# Substitutions in an antibody Fv modelled against DNA polymerase III subunit chi

The starting design was an antibody Fv that sat against a helix and neighbouring strands and loops of DNA polymerase III subunit chi from Cysteiniphilum. All structures and outcomes here came from computation, not from laboratory measurement.

Target sequence: MNIDFFILPTQDDEQFYQFVSTQVKSYYEAGKTVVIYAEDLSCKELDARLWFNGKDDFLPHAYMAEVSPDYAKLPVVLVSEAASLKGINKDILIDLTLSDMPASNELKHLVKIVDQEPLRLQASRRYYKALQQQGFTINVHKI

Starting design: VH: QVQLVQSGAEVKKPGASVKVSCKAFGYTDINYYMHWVRQAPGQGLEWVGWINIKNGNTNYAQKFQGRVTMTRDTSISTAYMELSRLRSDDTAVYYCARDDMPVGILDIWGQGTMVTVSS VL: DIQMTQSPSSVSASVGDRVTIACRASESIGIHLNWYQQRPGKAPQLLIYAASILQSGVPSRFSGSGSGTDFTLTINSLQPEDFATYYCQQGKSDPTTFGGGTKLEIK

Computed backbone of the complex, before any changes:
């Protein structure tokens, strides 16, 4: 399993969501499929940004809580429940939650976006140490 | 469980060099900066610099530029700080401290290495 | 370079007292302010990061607040083990810089 942590120097939600949107677009343009795991409000925020951020090039995406299951075939999907990850087979999982994401048999590439917002920083530091203790190799990108 | 263990105390004459080691135990990851921070007797904390353990890049405080060299050997989980052209005001306890991820937070410190510079 | 100014330089207090230590940055550091405790003859230990987040294992009687240039460490109901020197540190930019320290002594 590949694990990437991106460390942002900022703490505001605008720059956080802008970075996530940029990374998703980059993965999509590289031919990768993506699932974003985040709380409901974050999924709604990102869904809107991905919709309006693709003015010339359409980025096919869906928030799975708001659509039929057939939309899971789209190259980018957002989910807000851990149970909704079951049966979703994507190249990349972007975990934006404050909880520790357990390993999955189908998980190929885990991406964590870390910034300086206190709760996200605290949760990310805890998760990073937990993954190290399990023996995972983590690639860190300081932005 | 994670520990930073530093080399023992050193007594040096002015003009000499000293090389302090800092070995990490219980930790095999390389995604961190090792900071070096010194404390003269009865004084506060003074930053010397950091080394990126992953790639070997360094950043030194201006005061130490040209006199300090930081290195690492990832195969033995050890960082080094060498300070040259020692003078009496370099007498201090030298700490290594880990900046994990890195995020500018020094979460684990070595026990310190006393370096005494006297004639 | 960002200058960090701590006050007071020392304080005498009794077990059970509430103590407040101030740290001021010469320019805005956002929330990139960390606090360390140094007991006599020991290395510093991280207490608080990101201005207000307690490091794992730190008692809840410690709290931090502030943003921008003005920061505060508060110790509620002092215990015997809290008599130490406290340092603030900005983690925003190189060179990372420390306050001059505040020595907390038993009265």
């Amino acid at each position: 399993m590949n694990i990437d942590f991106f460390i942002l120097p900022t703490q505001d939600d605008e720059q956080f969501y802008q970075f996530v949107s940029t990374q998703v677009k980059s993965y999509y343009e590289a031919g990768k499929t993506v699932v974003i795991y985040a709380e409901d409000l974050s999924c709604k925020e990102l869904d809107a940004r991905l919709w309006f951020n693709g003015k010339d090039d359409f980025l096919p995406h869906a928030y799975m809580a708001e659509v039929s299951p057939d939309y899971a075939k789209l190259p980018v999907v957002l989910v807000s429940e851990a149970a909704s990850l079951k049966g979703i087979n994507k190249d990349i999982l972007i975990d934006l939650t404050l909880s520790d994401m357990p390993a999955s048999n189908e998980l190929k590439h885990l991406v964590k976006i870390v910034d300086q917002e206190p709760l996200r920083l605290q949760a990310s530091r805890r998760y990073y140490k937990a993954l190290q203790q399990q023996g995972f190799t983590i690639n860190v990108h300081k932005i | 469980q994670v520990q930073l263990v530093q080399s023992g105390a050193e007594v040096k004459k002015p003009g000499a060099s000293v090389k302090v080691s800092c070995k990490a135990f219980g930790y095999t990851d390389i995604n961190y900066y090792m900071h070096w921070v010194r404390q003269a007797p009865g004084q506060g904390l003074e930053w010397v610099g950091w080394i990126n353990i992953k790639n070997g890049n360094t950043n030194y405080a201006q005061k130490f530029q040209g006199r300090v060299t930081m290195t690492r050997d990832t195969s033995i989980s050890t960082a080094y700080m060498e300070l040259s052209r020692l003078r009496s005001d370099d007498t201090a306890v030298y700490y290594c401290a880990r900046d994990d991820m890195p995020v500018g937070i020094l979460d684990i410190w070595g026990q310190g290495t006393m370096v005494t510079v006297s004639s | 370079d960002i200058q960090m100014t701590q006050s007071p330089s020392s304080v005498s207090a009794s077990v059970g007292d509430r103590v407040t230590i101030a740290c001021r940055a010469s320019e805005s550091i956002g929330i990139h302010l960390n606090w360390y405790q140094q007991r006599p003859g020991k290395a510093p230990q991280l207490l608080i990061y990101a201005a207000s987040i307690l490091q794992s294992g730190v008692p809840s009687r410690f709290s931090g607040s502030g943003s921008g240039t003005d920061f505060t460490l508060t110790i509620n109901s002092l215990q015997p083990e809290d008599f130490a020197t406290y340092y603030c540190q900005q983690g925003k930019s190189d060179p990372t810089t420390f306050g001059g320290g505040t020595k907390l002594e038993i009265k």

Residues were numbered sequentially along each chain, not by an antibody scheme. In CDR-H3, VH Met101 lay among target Ile7, Val114, Ser124, Arg125 and Tyr128, while VH Asp107 formed salt bridges with target Arg125 and Lys129. CDR-H1 reached target Tyr128, Gln132, Ile138 and Val140, and VL covered target Gln11 and the surface from Gln116 to Arg125. Each mutant was built on and compared with the best design so far, called the template.

## 1. VH Y27F and K54R

VH Tyr27 in CDR-H1 lay against target Gln132 and hydrogen-bonded to it, while VH Lys54 in CDR-H2 grazed target Val140. The pair of substitutions was predicted to destabilize the complex and was dropped. No reliable pose emerged. Losing the tyrosine hydroxyl may have cost the hydrogen bond, but neither substitution was tested alone.

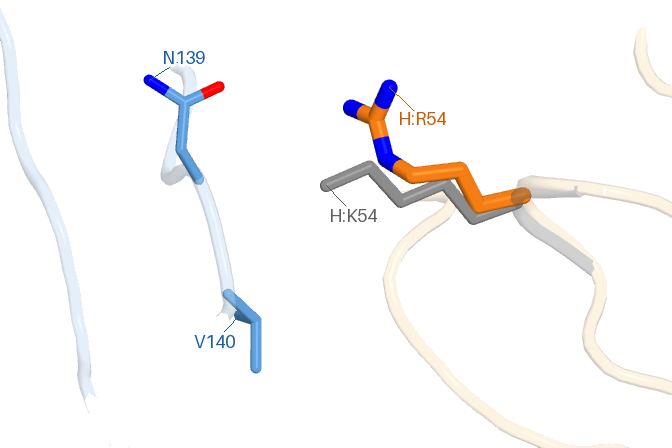
VH K54R overlaid on the template pose near target Asn139 and Val140, with the old side chain gray, the new one orange and target residues blue. These views use one predicted model apiece and draw its polar contacts as dashes; the text follows the consensus of the predictions, so the two can differ.

## 2. VH N31Y

VH Asn31 in CDR-H1 hydrogen-bonded to the backbone of target Ile138 and contacted Val140. The mutant underperformed in silico, leaving the template unchanged. Its placement was uncertain, but the much longer tyrosine probably could not reproduce the amide's short reach to the target backbone.

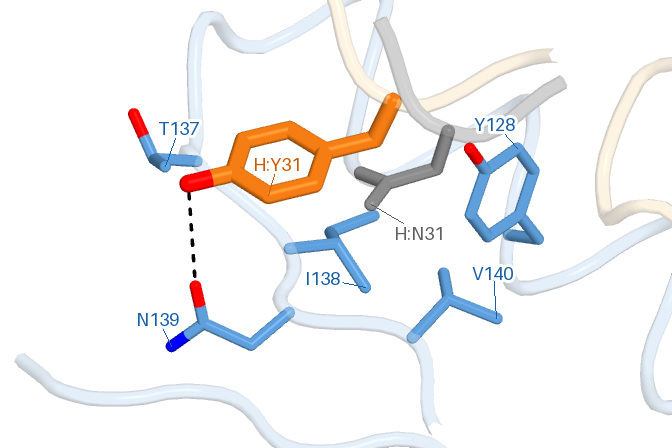
VH N31Y with target Tyr128, Ile138 and Val140.

## 3. VL S52Y

VL Ser52 in CDR-L2 had no consistent contact with the target. Tyrosine was computed to be favorable, and this mutant became the template. The ring rested on target Pro118, although VL Ile31 lost its contacts with target Gln11 and Gln116. Aromatic rings stack well on proline, which plausibly explained the gain.

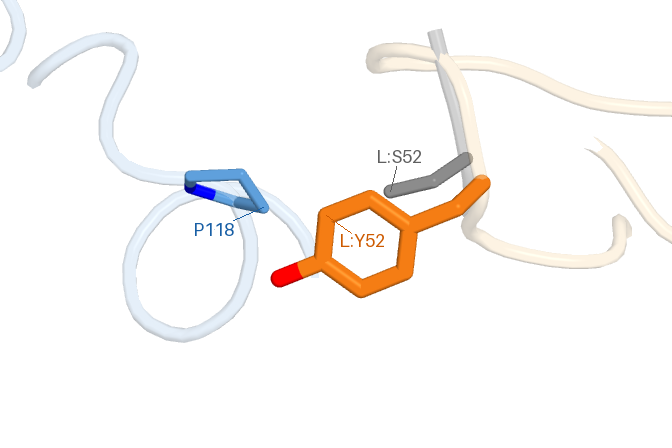
VL S52Y with target Pro118.

## 4. VH D29N and V103F

VH Asp29 in CDR-H1 hydrogen-bonded to target Tyr128 and Gln132, and VH Val103 in CDR-H3 lay against target Leu121. This mutant fell far below the template in silico and was discarded without a dependable pose. Neutralizing the aspartate may have weakened its hydrogen bonds, or phenylalanine may have crowded the site; the effects could not be separated.

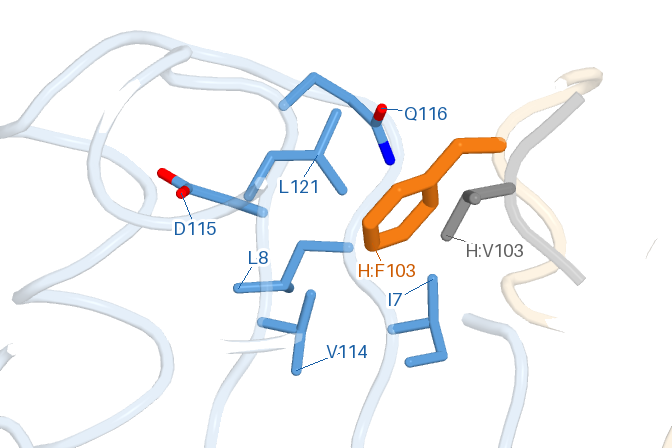
VH V103F overlaid on the template pose, with target Ile7, Val114, Gln116 and Leu121.

## 5. VH N31S and P102G

VH Asn31 engaged target Ile138 and Val140, whereas VH Pro102 in CDR-H3 only brushed target Ile7 and Lys142. Together the substitutions were computed to be strongly unfavorable and were not kept. The new contacts could not be established. Serine may have been too short to reach the target backbone, and glycine may have loosened the loop.

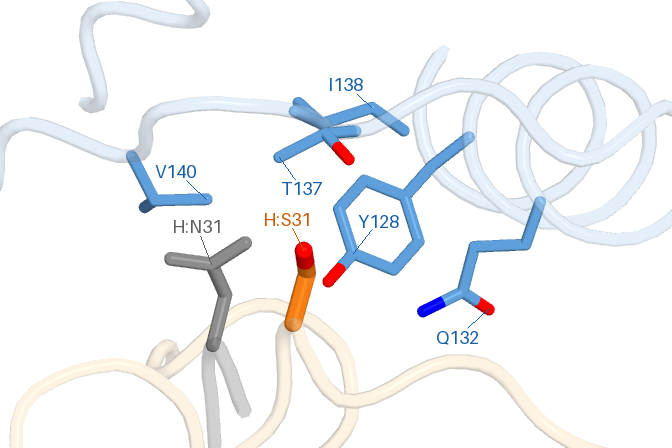
VH N31S with target Tyr128, Gln132, Ile138 and Val140.

## 6. VH P102Q

VH Pro102, lightly touching target Ile7 and Lys142, was next replaced alone. Glutamine was predicted to destabilize the complex greatly, so proline stayed. The mutant had no well-defined pose. Such marginal contacts did not explain the loss, suggesting that the proline ring helped hold CDR-H3 in shape.

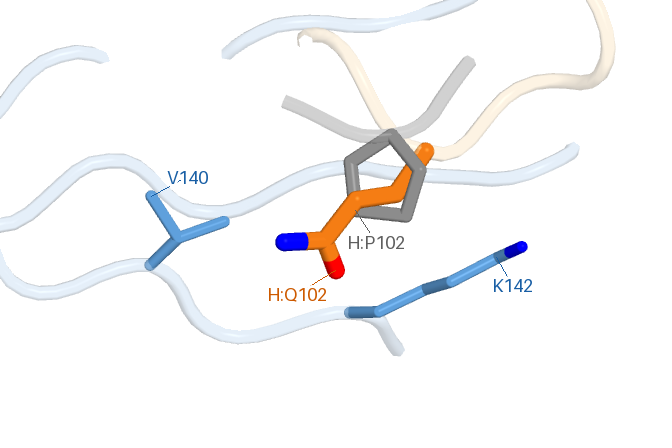
VH P102Q overlaid on the template pose, with target Val140 and Lys142.

## 7. VH M101Y

In the template, VH Met101 occupied a pocket lined by target Phe5, Ile7, Val114, Ser124, Arg125 and Tyr128. The mutant underperformed by a wide margin in silico and was set aside. It could not be placed reliably. A rigid ring with a polar tip probably fitted poorly where the flexible, nonpolar methionine had lain.

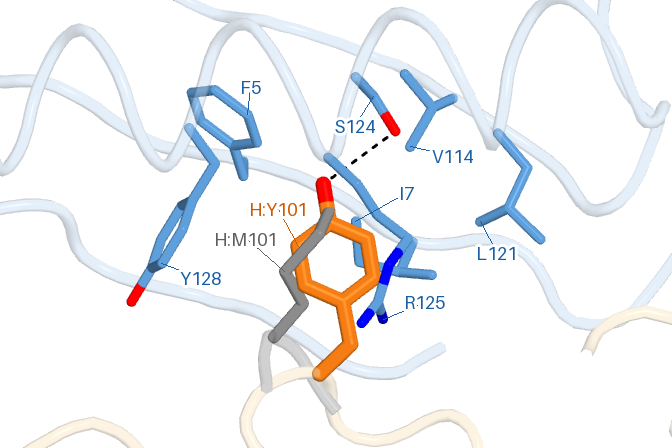
VH M101Y among target Phe5, Ile7, Val114, Arg125 and Tyr128.

## 8. VH Y33W

VH Tyr33 in CDR-H1 made only glancing contact with target Lys142. Tryptophan was computed to be unfavorable, and the template stood. No trustworthy pose resulted, and the contacts offered no clear cause, though the larger ring may have disturbed neighbouring antibody loops.

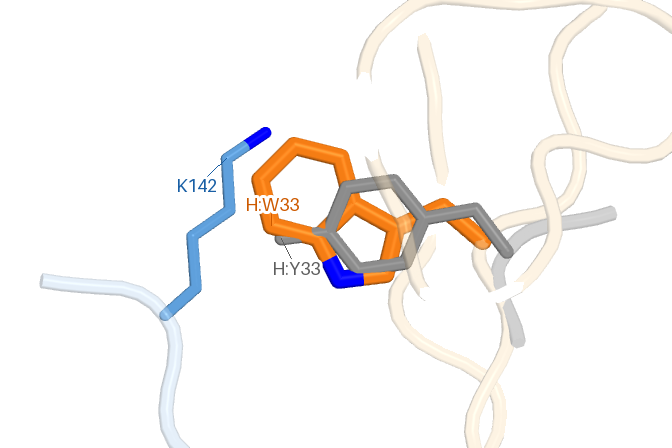
VH Y33W with target Lys142.

## 9. VH M101L

This substitution put leucine in place of VH Met101, between the target strands bearing Phe5, Ile7 and Val114 and the helix bearing Tyr128. It was predicted to destabilize the complex and was dropped, though the penalty was smaller than for tyrosine. The pose was again uncertain. Since leucine is also hydrophobic, the pocket seemed to prefer methionine's slender, unbranched shape.

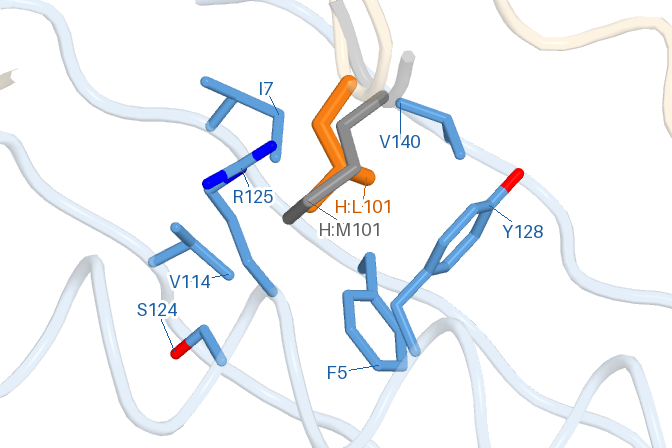
VH M101L among target Phe5, Ile7, Val114, Ser124 and Tyr128.

## 10. VH K54L

VH Lys54 lay at the margin of the interface, just reaching target Val140. Leucine proved highly unfavorable in the computation, and lysine was retained. No convincing pose was obtained, and the faint original contact did not account for the effect. With the earlier arginine mutant, the result hinted that lysine's flexible chain and amino tip suited this edge.

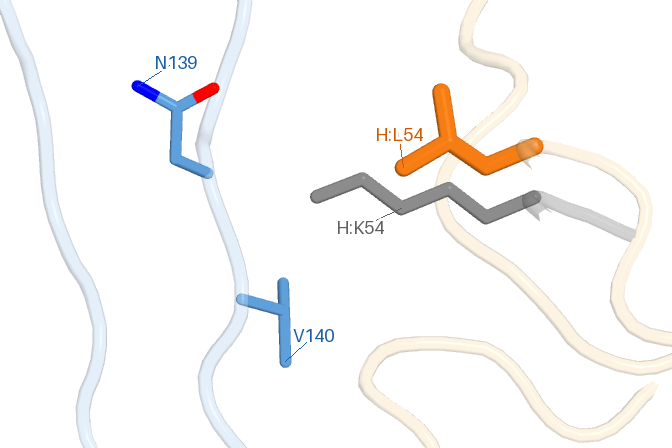
VH K54L with target Asn139 and Val140.

## 11. VH D100P and VL Y52A

VH Asp100 in CDR-H3 leaned on target Tyr128, and VL Tyr52 covered target Pro118. A large destabilization was predicted, and neither substitution was carried forward. The arrangement of the complex remained unresolved. Alanine removed a ring that had helped earlier, and proline may have distorted CDR-H3, but their shares of the loss were unknown.

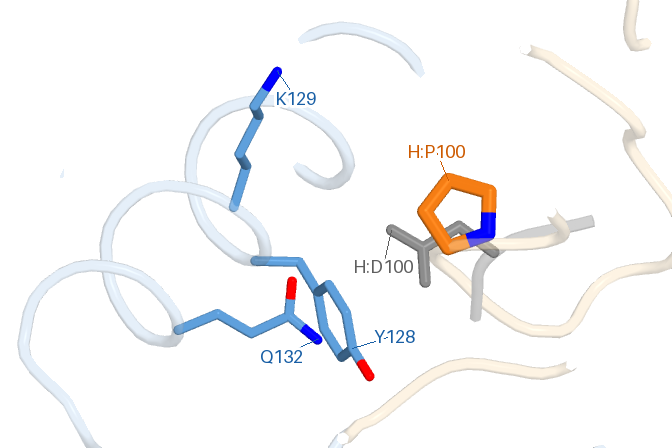
VH D100P with target Tyr128, Lys129 and Gln132.

## 12. VL G30A

VL Gly30 in CDR-L1 skimmed target Gln11. The substitution was computed to be about neutral, so the template kept glycine. Alanine touched the same residue just as lightly, suggesting that there was room for a methyl group but little for it to engage.

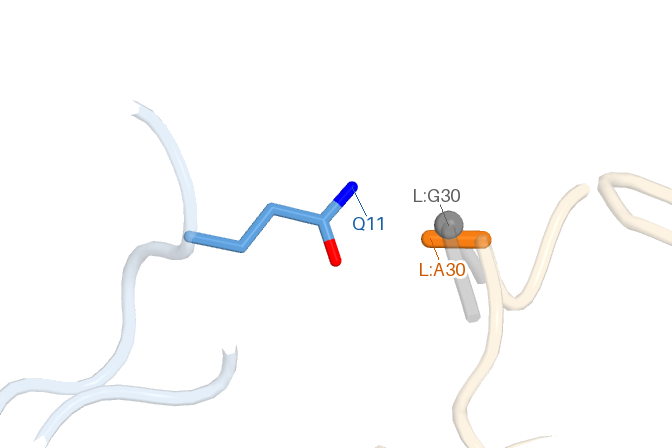
VL G30A with target Gln11.

## 13. VL I31S

In the template, VL Ile31 in CDR-L1 rested against target Pro118. Serine was predicted to stabilize the complex substantially, making this mutant the new template. VL Ser31 kept that contact and hydrogen-bonded to target Gln11 through both backbone and side chain, while VH Met101 lost contact with target Ser124. A small hydroxyl-bearing residue probably suited the glutamine amide better than a bulky hydrocarbon did.

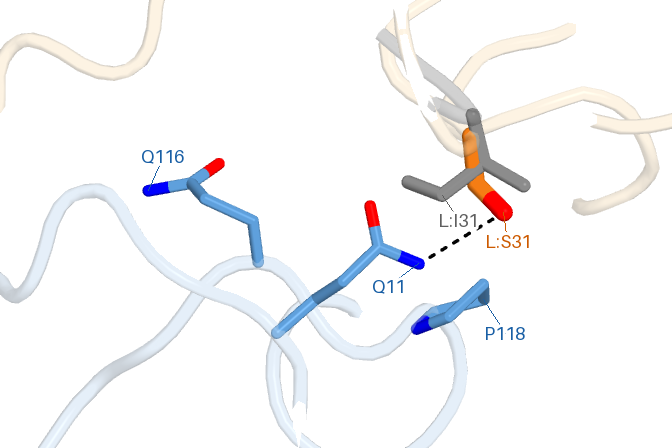
VL I31S with target Gln11, Gln116 and Pro118.

## 14. VH R98W and VL H32V

VH Arg98, at the base of CDR-H3, held a positive charge near target Lys129, and VL His32 in CDR-L1 contacted target Gln116. The mutant outperformed the template in silico and replaced it. VH Trp98 made no persistent target contact, and VL Val32 still met target Gln116. Elsewhere, VH Lys54 gained a hydrogen bond to the backbone of target Val140, VH Pro102 settled against target Lys142, and VH Met101 shifted its packing from target Phe5 to Ile7. Relief of charge repulsion was a plausible cause, although neither substitution was isolated.

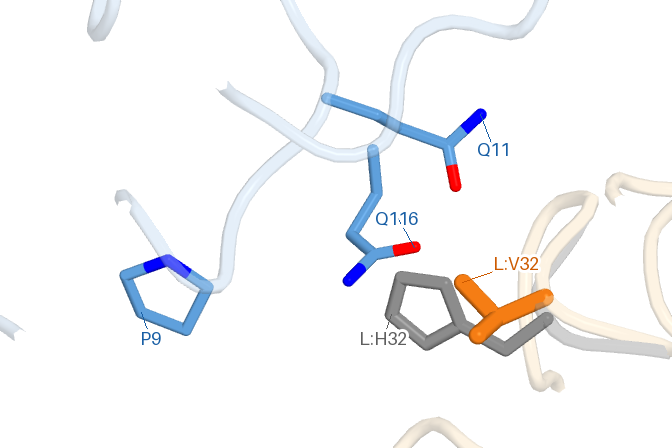
VL H32V with target Pro9, Gln11 and Gln116.

## 15. VL I53P

VL Ile53 in CDR-L2 lay across target Pro118 and Gln122. Predicted stability was essentially unchanged, and the substitution was not adopted. Proline preserved those contacts, and VL Tyr52 additionally reached target Leu119. Either nonpolar side chain apparently covered this patch adequately.

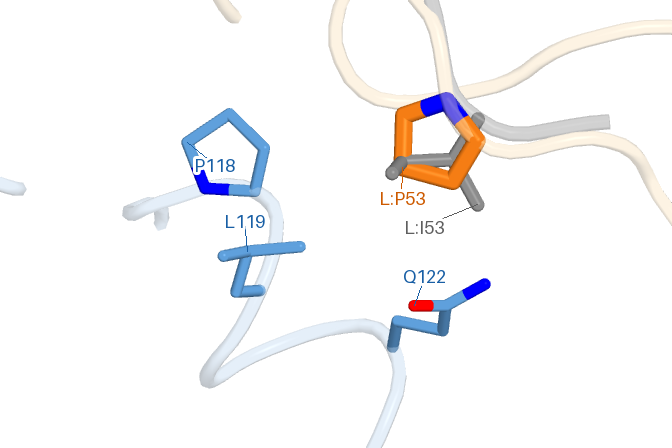
VL I53P with target Pro118, Leu119 and Gln122.

## Final design

The best design was mutant 14, which carried VH R98W and VL I31S, H32V and S52Y. It far outperformed the starting design in silico, and its interface was predicted with confidence.

Final sequence: VH: QVQLVQSGAEVKKPGASVKVSCKAFGYTDINYYMHWVRQAPGQGLEWVGWINIKNGNTNYAQKFQGRVTMTRDTSISTAYMELSRLRSDDTAVYYCAWDDMPVGILDIWGQGTMVTVSS VL: DIQMTQSPSSVSASVGDRVTIACRASESIGSVLNWYQQRPGKAPQLLIYAAYILQSGVPSRFSGSGSGTDFTLTINSLQPEDFATYYCQQGKSDPTTFGGGTKLEIK

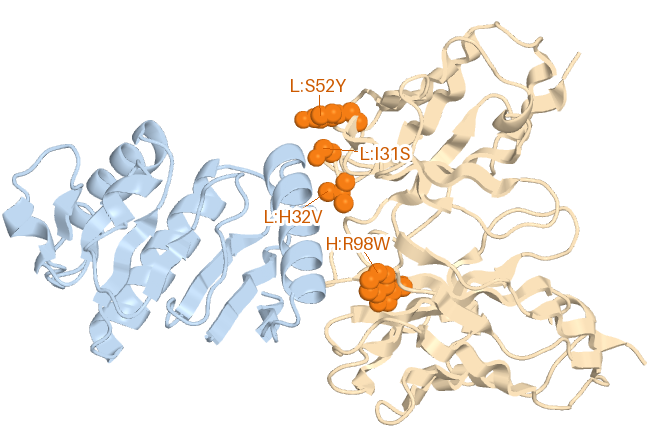
The whole final complex, with the target pale blue, the Fv pale orange and side chains that differ from the start as orange spheres.

## What the predictions favored

At the centre, the predictions favored a flexible, unbranched hydrophobic side chain, VH Met101, against target Ile7, Arg125 and Tyr128, followed by a rigid VH Pro102. Beside them, the compact VH Val103 met target Leu121. VH Asp107 paired with target Arg125 and Lys129, and VL Tyr49 and Gln55 also engaged target Arg125, although these antibody positions were never varied.

Around this core, the favored design matched polar groups with hydrogen-bonding partners: VH Asp29 with target Tyr128 and Gln132, VH Asn31 and Lys54 with the target backbone at Ile138 and Val140, and a small VL Ser31 with target Gln11. Target Pro118 favored an aromatic cover at VL 52, while VL 30 tolerated alanine and VL 53 proline.

The predictions argued against a ring or branch at VH 101, larger aromatics at VH 31 and 33, leucine at VH 54 and loss of the proline at VH 102. Less certainly, because the evidence came from paired substitutions, they also favored avoiding bulk at VH 103, proline at VH 100 and a positive charge near target Lys129.